The target is a DUF306 domain-containing protein from Tepidicaulis.

Target sequence: MKYAPLIAALFLLAACEPSASTENGADPSVLYEKKWLVTDVNGKPVSEESEAAFTFTESGRYGGNAGCNSLSGKAHFDGAEVRLDPGPMTKMACPDPFMAQEQAVIAALAATKTWEAEDGVLLFKDADGEPAIRFKAAPPAPASQSPYKDQ

Starting minibinder sequence: DDVEVVYIEDDEEGLKILAIRKGNKYYVVYLTPETKDGIEYVKMVLYKLTKNGKLKLIKEVDVVISENTEVDEEDLIDIAKFQLDQYLKQTESD

Predicted starting complex, target first:
Amino acid sequence: MKYAPLIAALFLLAACEPSASTENGADPSVLYEKKWLVTDVNGKPVSEESEAAFTFTESGRYGGNAGCNSLSGKAHFDGAEVRLDPGPMTKMACPDPFMAQEQAVIAALAATKTWEAEDGVLLFKDADGEPAIRFKAAPPAPASQSPYKDQ
Amino acid sequence: DDVEVVYIEDDEEGLKILAIRKGNKYYVVYLTPETKDGIEYVKMVLYKLTKNGKLKLIKEVDVVISENTEVDEEDLIDIAKFQLDQYLKQTESD
């Protein structure tokens, strides 16, 4: 139905349309197969000891370490929009600053409405377009690097 | 070394057992659904399979399931992998 005869008959000049290989922030496949290390929450850097990191899968799941506990949930991408639904999470106690950082990470994920990614940086933004949480892609594994660092 | 689930077993009481391979090492995870004070959770117990076929306890942790949240097998597998990775990073750092 979206290919009404008027568009298809009009020129199929769009048949040679440039393949915008991806709209920046519109194709979530750029996020898959990577470990995304949290660098900032609400515009403030996380501590250098932070192990907060997340992965995203083609099946629409996300998960990782929020600072202390591990969690898994569902990621719903629609163009530049994204909704992160919560799922199960471990319940351990950790010393500060890791518990406070975890609470901030979880809140920022819940506030997320849009996303963009460029040059190994992933940014989730809230409804006002302000940064909620920012990540960098983990470096590629050198030969013999521990796999837990790469995924 | 890729981490992969190589075995899954369910019993009729809801116990789930996962075997996870990383390189030439194997780990076993027991997942037991429990309810305490009306709160649903999964008790997750991770073991390392030793060369002589015995299980060495690594970690026990509760996984909380939020209200109105659907939890599937892949969620629990992911959390088990995350917990294993956390353990291995700490062990290698020491």
């Amino acid at each position: 139905m979206k290919y009404a005869p008027l568009i298809a008959a009009l020129f199929l000049l769009a048949a040679c349309e440039p393949s915008a290989s991806t709209e920046n922030g519109a194709d979530p496949s750029v996020l898959y197969e990577k470990k995304w290390l949290v660098t900032d929450v609400n515009g403030k850097p996380v501590s250098e000891e932070s192990e907060a990191a997340f992965t995203f899968t083609e099946s629409g799941r996300y998960g990782g370490n929020a600072g202390c506990n591990s969690l898994s949930g569902k990621a719903h991408f629609d163009g530049a929009e994204v909704r992160l639904d919560p799922g199960p999470m471990t319940k351990m106690a950790c010393p500060d600053p890791f518990m406070a950082q975890e609470q901030a990470v979880i809140a920022a994920l819940a506030a997320t409405k849009t996303w963009e990614a460029e040059d190994g940086v992933l940014l989730f933004k809230d409804a006002d377009g302000e940064p909620a949480i920012r990540f960098k892609a983990a470096p590629p594994a050198p030969a013999s690097q521990s796999p837990y660092k790469d995924q | 070394d890729d981490v992969e689930v190589v075995y899954i077993e369910d019993d009729e009481e809801g116990l789930k057992i996962l075997a996870i391979r990383k390189g030439n090492k194997y780990y076993v995870v027991y997942l037991t659904p429990e309810t305490k004070d009306g709160i649903e959770y999964v008790k997750m117990v991770l073991y390392k399979l030793t060369k002589n076929g015995k299980l060495k306890l690594i970690k026990e942790v509760d996984v909380v399931i939020s209200e109105n949240t659907e939890v599937d097998e892949e969620d629990l597998i992911d959390i088990a992998k995350f917990q294993l990775d956390q353990y291995l990073k700490q062990t290698e750092s020491d």

Every structure here, and every verdict on whether binding rises, falls or holds, is computed rather than measured.

## Candidate 1

Problem: The binder's Asp10 makes no steady contact, while Gln83 hydrogen-bonds to target Ser70 and packs against Thr90. What does D10E + Q83E do?

Solution: Predicted binding is about unchanged. Glu83, similar in shape to glutamine, keeps both contacts, and Glu10 stays clear. The starting design is kept.

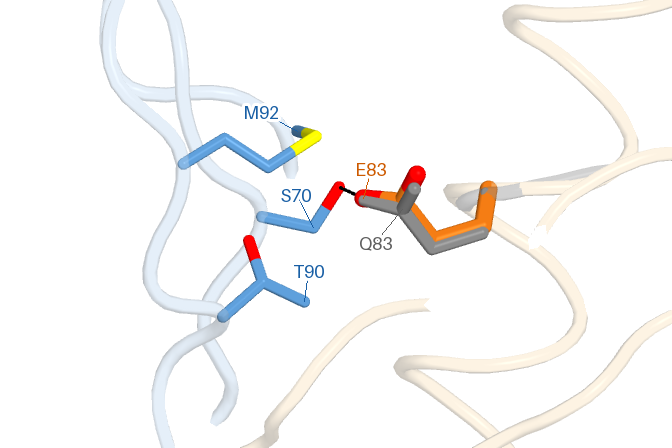
Q83E beside Ser70, Thr90 and Met92, with the old side chain gray, the new one orange and target residues blue. Here and below, any dashes link polar atoms that lie close in one sampled model; the text goes by what most predictions agree on, which may be fewer bonds.

## Candidate 2

Problem: On the binder's helix, Asp75 bonds to target Ser72 and Lys74, Asp78 pairs with Arg61, and Gln83 bonds to Ser70. How does D75Q + D78Y + Q83L fare?

Solution: It is predicted to bind much more weakly and is dropped. Tyr78 reaches target Gly63 and Gly64, and Leu83 meets Met92, but these probably cannot replace the lost salt bridges and serine hydrogen bonds.

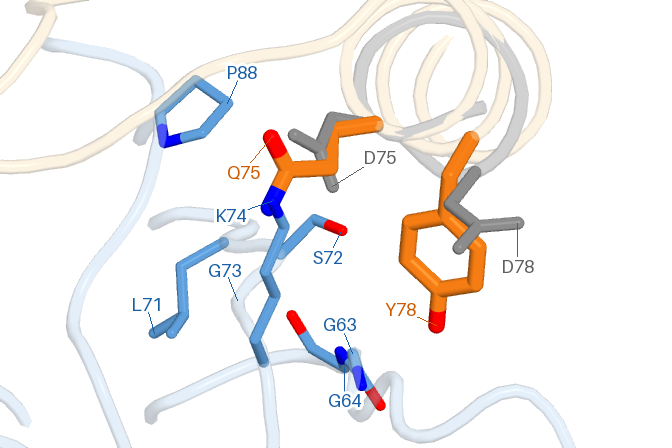
D75Q + D78Y near Gly63, Gly64, Ser72 and Lys74.

## Candidate 3

Problem: Binder Leu88 has no steady partner, and Lys89 forms a salt bridge with target Glu51. What follows from L88Y + K89Q?

Solution: Little changes in predicted binding, so the starting design stays. Tyr88 makes no steady contact and Gln89 only grazes target Lys35, suggesting that this salt bridge is dispensable.

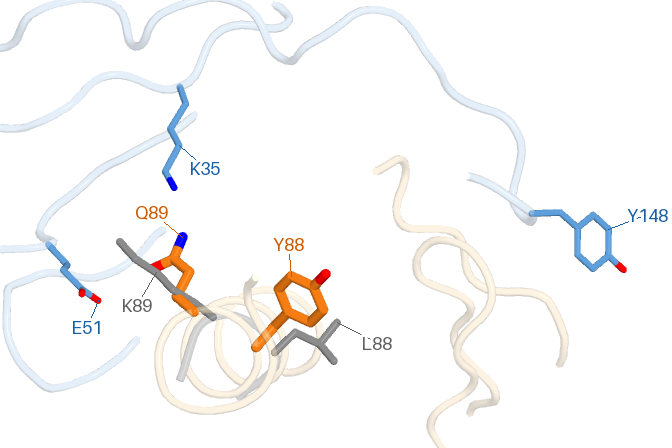
L88Y + K89Q near Lys35 and Glu51.

## Candidate 4

Problem: Binder Asp1 and Glu92 both lack steady target contacts. Does D1V + E92M matter?

Solution: The candidate is predicted to bind about as tightly and is not adopted. Val1 merely brushes target Gln145, and Met92 of the binder finds no partner.

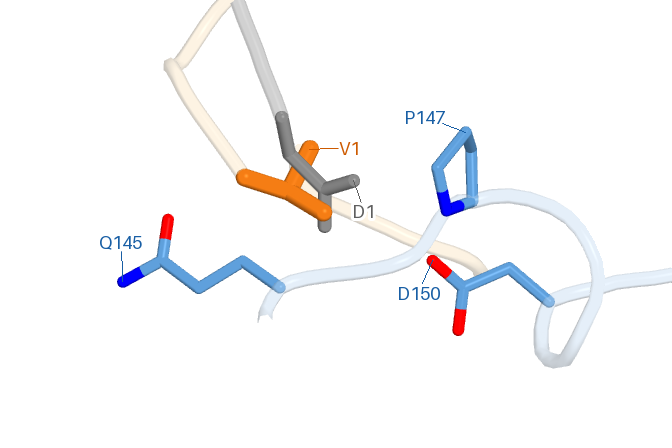
D1V near Gln145, Pro147 and Asp150.

## Candidate 5

Problem: Binder Val63 rests on target Pro88, and Gln86 hydrogen-bonds to the backbone of Cys68. What about V63I + Q86L?

Solution: This pair is predicted to bind more tightly, giving a new best design so far. Ile63 stays on Pro88, Leu86 packs against target Glu51, Asn65 and Cys68, and binder Gln83 takes over the backbone bond. Added nonpolar packing plausibly helps, though neither mutation is tested alone.

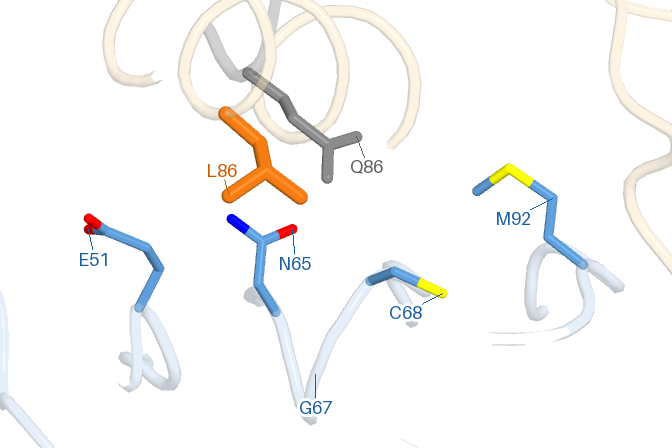
Q86L beside Glu51, Asn65 and Cys68.

## Candidate 6

Problem: Binder Asp62 pairs backbones with target Lys91, Glu70 grazes Lys74, and Lys89 bridges to Glu51 near Lys35. What does D62R + E70K + K89L bring?

Solution: Weaker binding is predicted, and the mutations are discarded. Arg62 keeps the backbone bond, Lys70 loses contact, and Leu89 packs on target Glu51. Replacing acids with bases near the target's lysines may be unfavorable.

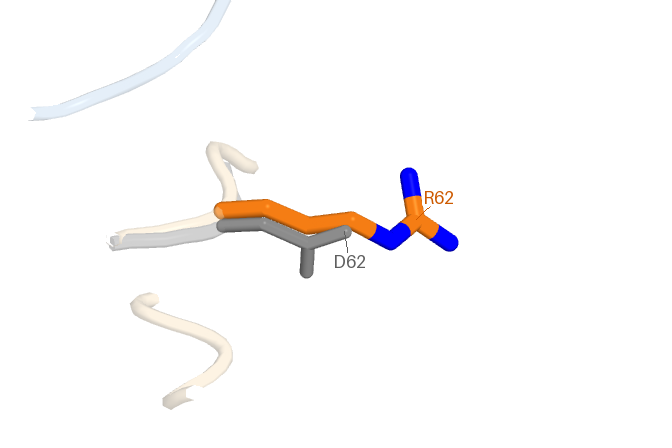
D62R, with no target residue close enough to be drawn.

## Candidate 7

Problem: Binder Lys22 has no steady contact, and Thr69 lightly touches target Pro86. How does K22R + T69M compare?

Solution: It is predicted to bind about equally, so candidate 5 stands. Arg22 stays clear, and Met69 lies against target Gly87 and Pro88 without evident benefit.

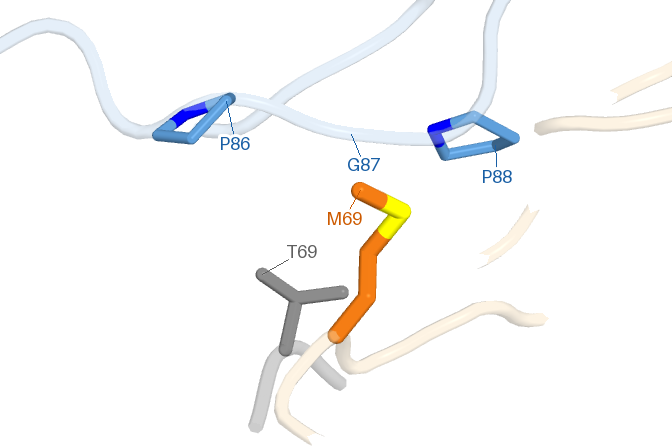
T69M beside Pro86, Gly87 and Pro88.

## Candidate 8

Problem: Binder Phe82 covers target Gly63, Gly64 and Ser70, while Asp85 has no steady partner. What happens with F82Y + D85W?

Solution: The result is predicted to bind far more weakly and is set aside. Tyr82 covers the same patch and Trp85 reaches target Lys35, but binder Leu86 leaves Cys68. The added bulk may disturb how the helix sits.

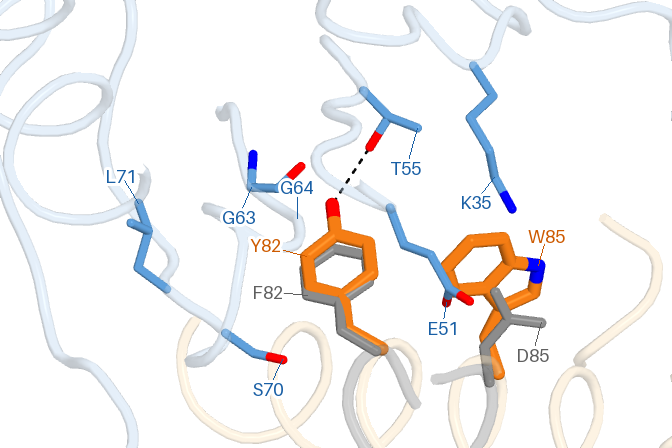
F82Y + D85W near Lys35, Gly63, Gly64 and Ser70.

## Candidate 9

Problem: Binder Ile79 packs on target Ser70, Leu71, Ser72 and Pro88, next to Phe82 on the glycines. What is the effect of I79V + F82A?

Solution: This candidate is predicted to bind more weakly and goes no further. Val79 keeps its partners, but Ala82 touches only target Gly64. Glycines leave a flat, exposed surface that a ring probably covers better.

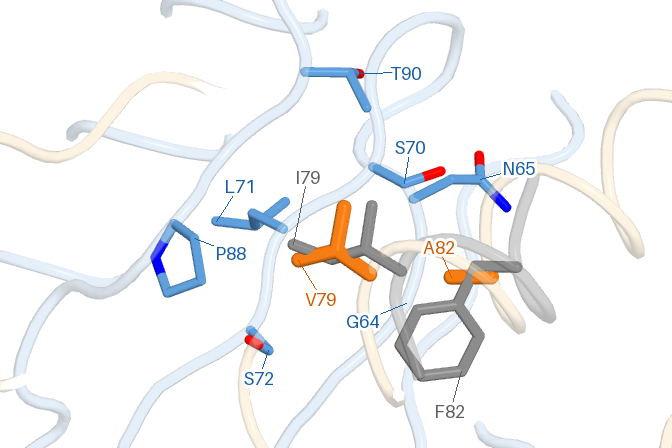
I79V + F82A near Gly64, Ser70, Leu71, Ser72 and Pro88.

## Candidate 10

Problem: The binder's loop residue Glu70 grazes target Lys74, and Asp72 pairs with Arg61. Where does E70R + D72P lead?

Solution: Much weaker binding is predicted, so neither is kept. Both positions lose contact, and binder Asp75 loses its bridge to target Lys74. Less negative charge facing this basic patch is a likely cause, and proline may also strain the loop.

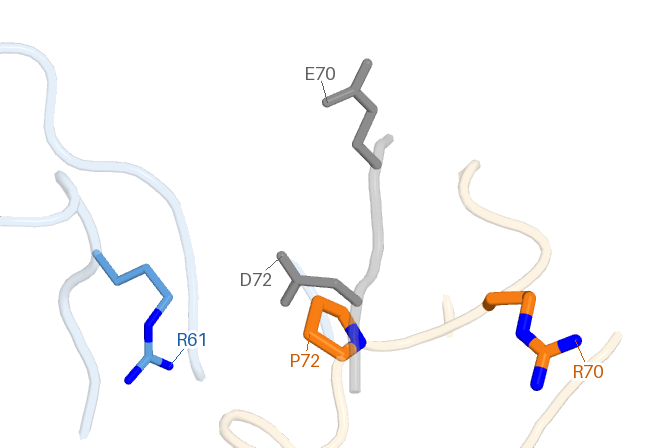
E70R + D72P near Arg61.

## Candidate 11

Problem: Binder Leu76 has no steady contact, while Phe82 spans target Gly63, Gly64 and Ser70. How does L76M + F82V do?

Solution: It is predicted to bind much more weakly and is dropped. Met76 reaches target Pro88, but Val82 misses Gly63, and binder Ile79 leaves Ser70 and Ser72. Losing the ring may unsettle neighboring packing.

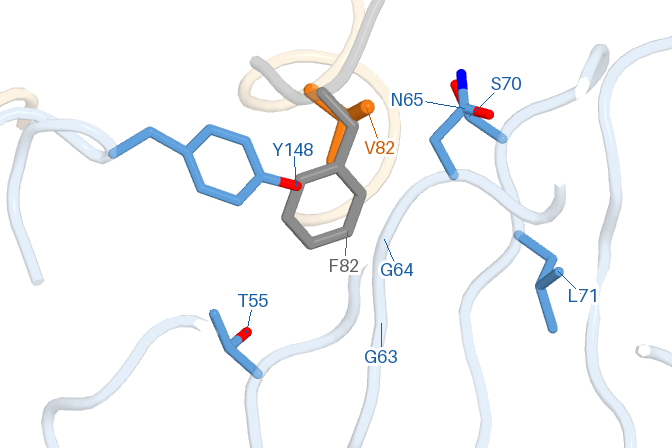
F82V near Gly63, Gly64 and Ser70.

## Candidate 12

Problem: Binder Asp1 has no steady partner, and Ile63 sits on target Pro88. What does D1Y + I63A do?

Solution: The pair is predicted to bind far more weakly, leaving candidate 5 in place. Tyr1 contacts target Lys35, Ala53 and Thr55, while Ala63 touches Thr90 instead of Pro88. Alanine is probably too short to cover the proline, although Tyr1 may share the blame.

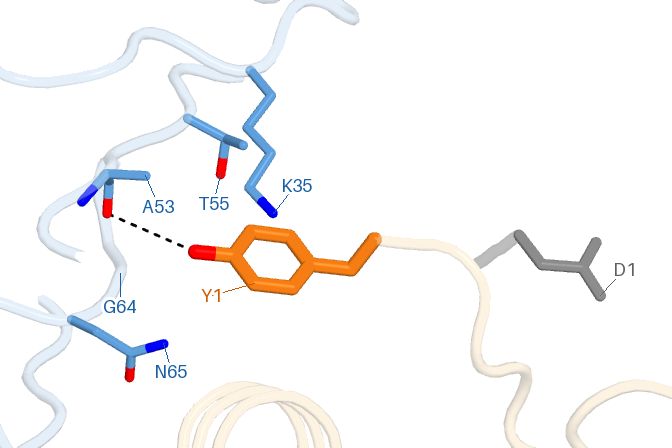
D1Y near Lys35, Ala53 and Thr55, with the old binder laid onto the new pose.

## Candidate 13

Problem: Binder Asp75 bonds to target Arg61, Ser72 and Lys74, Lys89 pairs with Glu51, and Asp1 is free. What comes of D1E + D75L + K89W?

Solution: Predicted binding is far weaker, and the candidate is abandoned. No reliable bound arrangement emerges, so new contacts cannot be read. Leucine cannot make the polar bonds of Asp75, making it a suspect, as is the bulky Trp89.

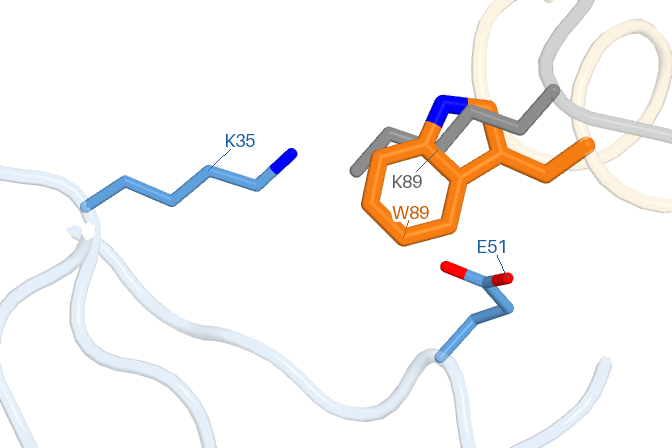
K89W near Lys35 and Glu51, with the variant laid onto the earlier design's pose.

## Candidate 14

Problem: Binder Glu70 grazes target Lys74, Leu86 packs on Glu51, Asn65 and Cys68, and Lys89 bridges to Glu51. What about E70D + L86I + K89Y?

Solution: It is predicted to bind more weakly and is not retained. Asp70 gains a backbone hydrogen bond with target Lys74 and Tyr89 rests on Glu51, but Ile86 keeps only Asn65. Isoleucine, branching nearer the backbone, may fit less well than leucine.

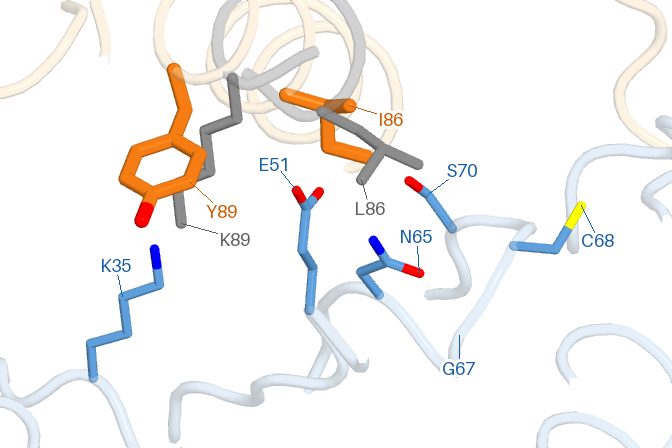
L86I + K89Y near Glu51, Asn65 and Cys68.

## Candidate 15

Problem: Binder Val64 pairs backbones with target Met89 and touches Lys91, while Ile79 and Phe82 both meet Ser70. How does V64I + I79V + F82V fare?

Solution: Much weaker binding is predicted, and candidate 5 remains. Ile64 and Val79 keep their partners, while Val82 trades target Gly63 for Asn65. The missing ring is again a plausible cause.

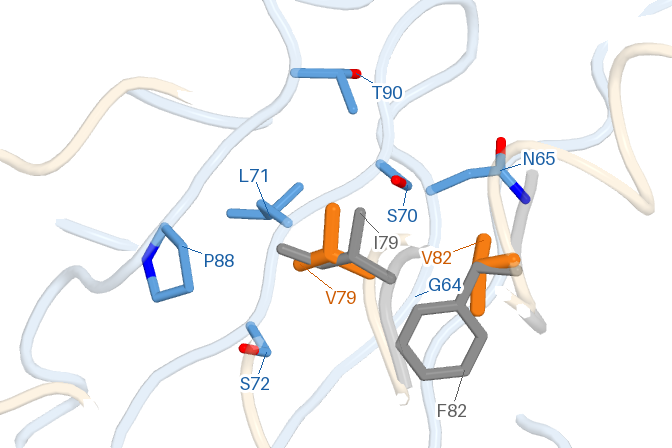
I79V + F82V near Gly64, Asn65, Ser70 and Pro88.

## Candidate 16

Problem: Binder Val61 packs on target Thr90 and Met92, Ser66 brushes Gly87, and Leu76 has no steady contact. What does V61L + S66I + L76I change?

Solution: Predicted binding holds roughly level, so these are not adopted. Leu61 keeps its partners, Ile66 meets target Pro86 and Gly87, and Ile76 reaches Pro88. The contacts do not explain why this extra packing brings no gain.

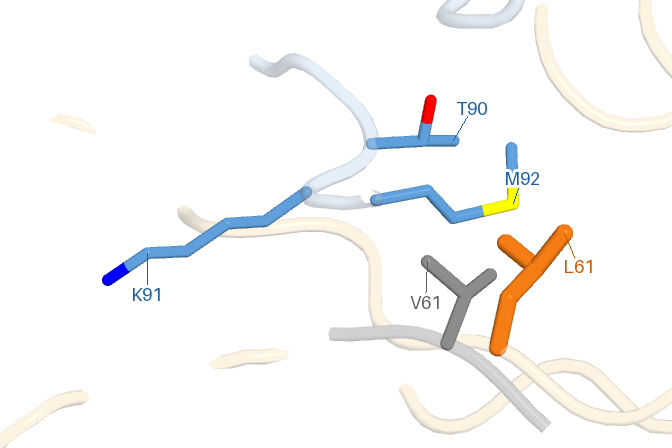
V61L beside Thr90, Lys91 and Met92.

## Candidate 17

Problem: Binder Ile20 has no steady contact, while Ile65 and Thr69 skim target Pro88 and Pro86, respectively. What follows from I20F + I65F + T69M?

Solution: The trio is predicted to bind more tightly and becomes the best design so far. Phe65 packs on target Pro88, Met69 covers Pro86 and Gly87, and Phe20 stays clear. Aromatic rings suit proline, and T69M brought no gain in candidate 7, so Phe65 is a likely contributor, though it is not isolated.

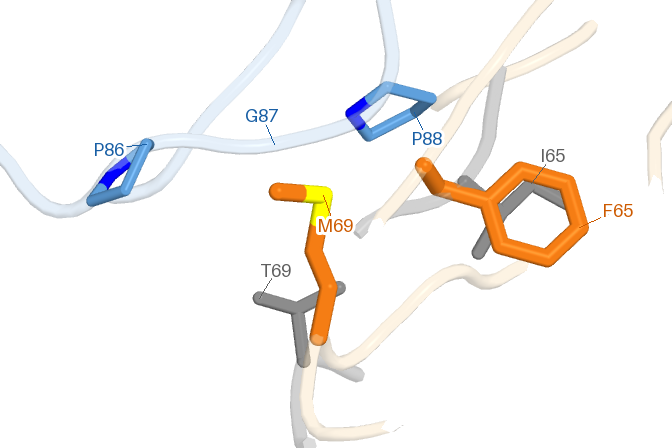
I65F + T69M beside Pro86, Gly87 and Pro88.

## Candidate 18

Problem: Binder Val71 and Ile79 both touch target Pro88, and Phe82 covers Gly63 and Gly64. What does V71I + I79H + F82Y do?

Solution: It is predicted to bind much more weakly and is discarded. The binder shifts: Ile71 stays on Pro88, His79 hydrogen-bonds to target Ser70 and Ser72, and Tyr82 leaves the glycines for Asn65 and Cys68. The new polar groups may displace the helix, costing binder Asp75 its bridge to target Lys74.

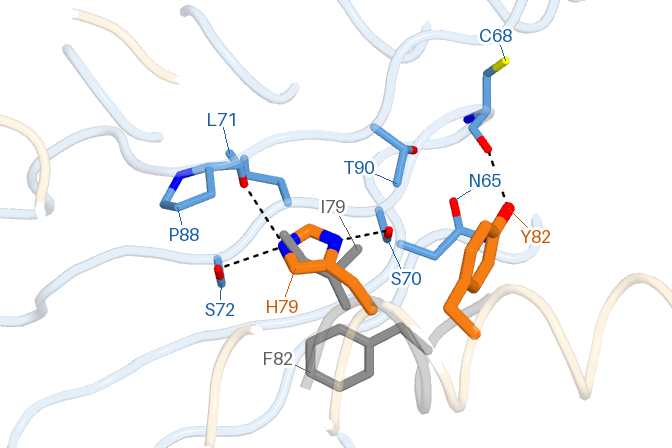
I79H + F82Y near Asn65, Cys68, Ser70 and Ser72.

## What the target wants

Candidate 17 is the best overall. It carries I20F + V63I + I65F + T69M + Q86L and is predicted to bind far more tightly than the starting design.

Final sequence: DDVEVVYIEDDEEGLKILAFRKGNKYYVVYLTPETKDGIEYVKMVLYKLTKNGKLKLIKEVDIVFSENMEVDEEDLIDIAKFQLDLYLKQTESD

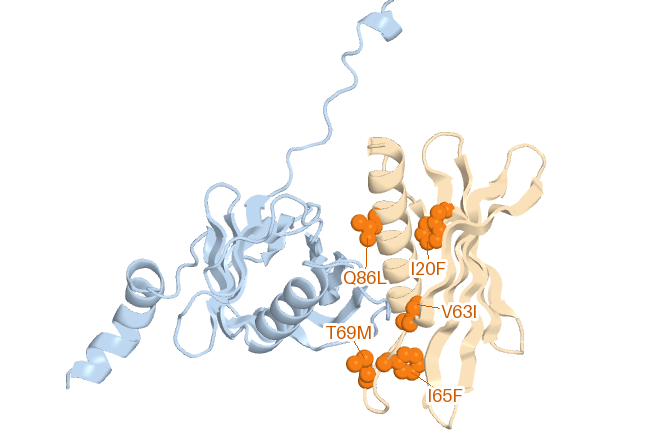
The final complex, with the target pale blue, the binder pale orange and side chains that differ from the start as orange spheres.

The predictions favor nonpolar cover for the target's Pro86–Pro88 loop, supplied by binder Ile63, Phe65, Met69, Val71 and Ile79. Alongside, binder Asp62 and Val64 pair backbones with target Lys91 and Met89.

On the helix, they favor phenylalanine at 82 over target Gly63 and Gly64, a hydrogen-bonding side chain at 83 for Ser70, and leucine at 86 against Asn65 and Cys68. Acidic binder residues at 72, 74, 75 and 78 complement the target's basic Arg61 and Lys74.

The predictions disfavor replacing binder Phe82, Ile79 or Asp75, shrinking position 63 to alanine, and putting positive charge at 70. Since mutations always came in groups, each of these preferences is an inference.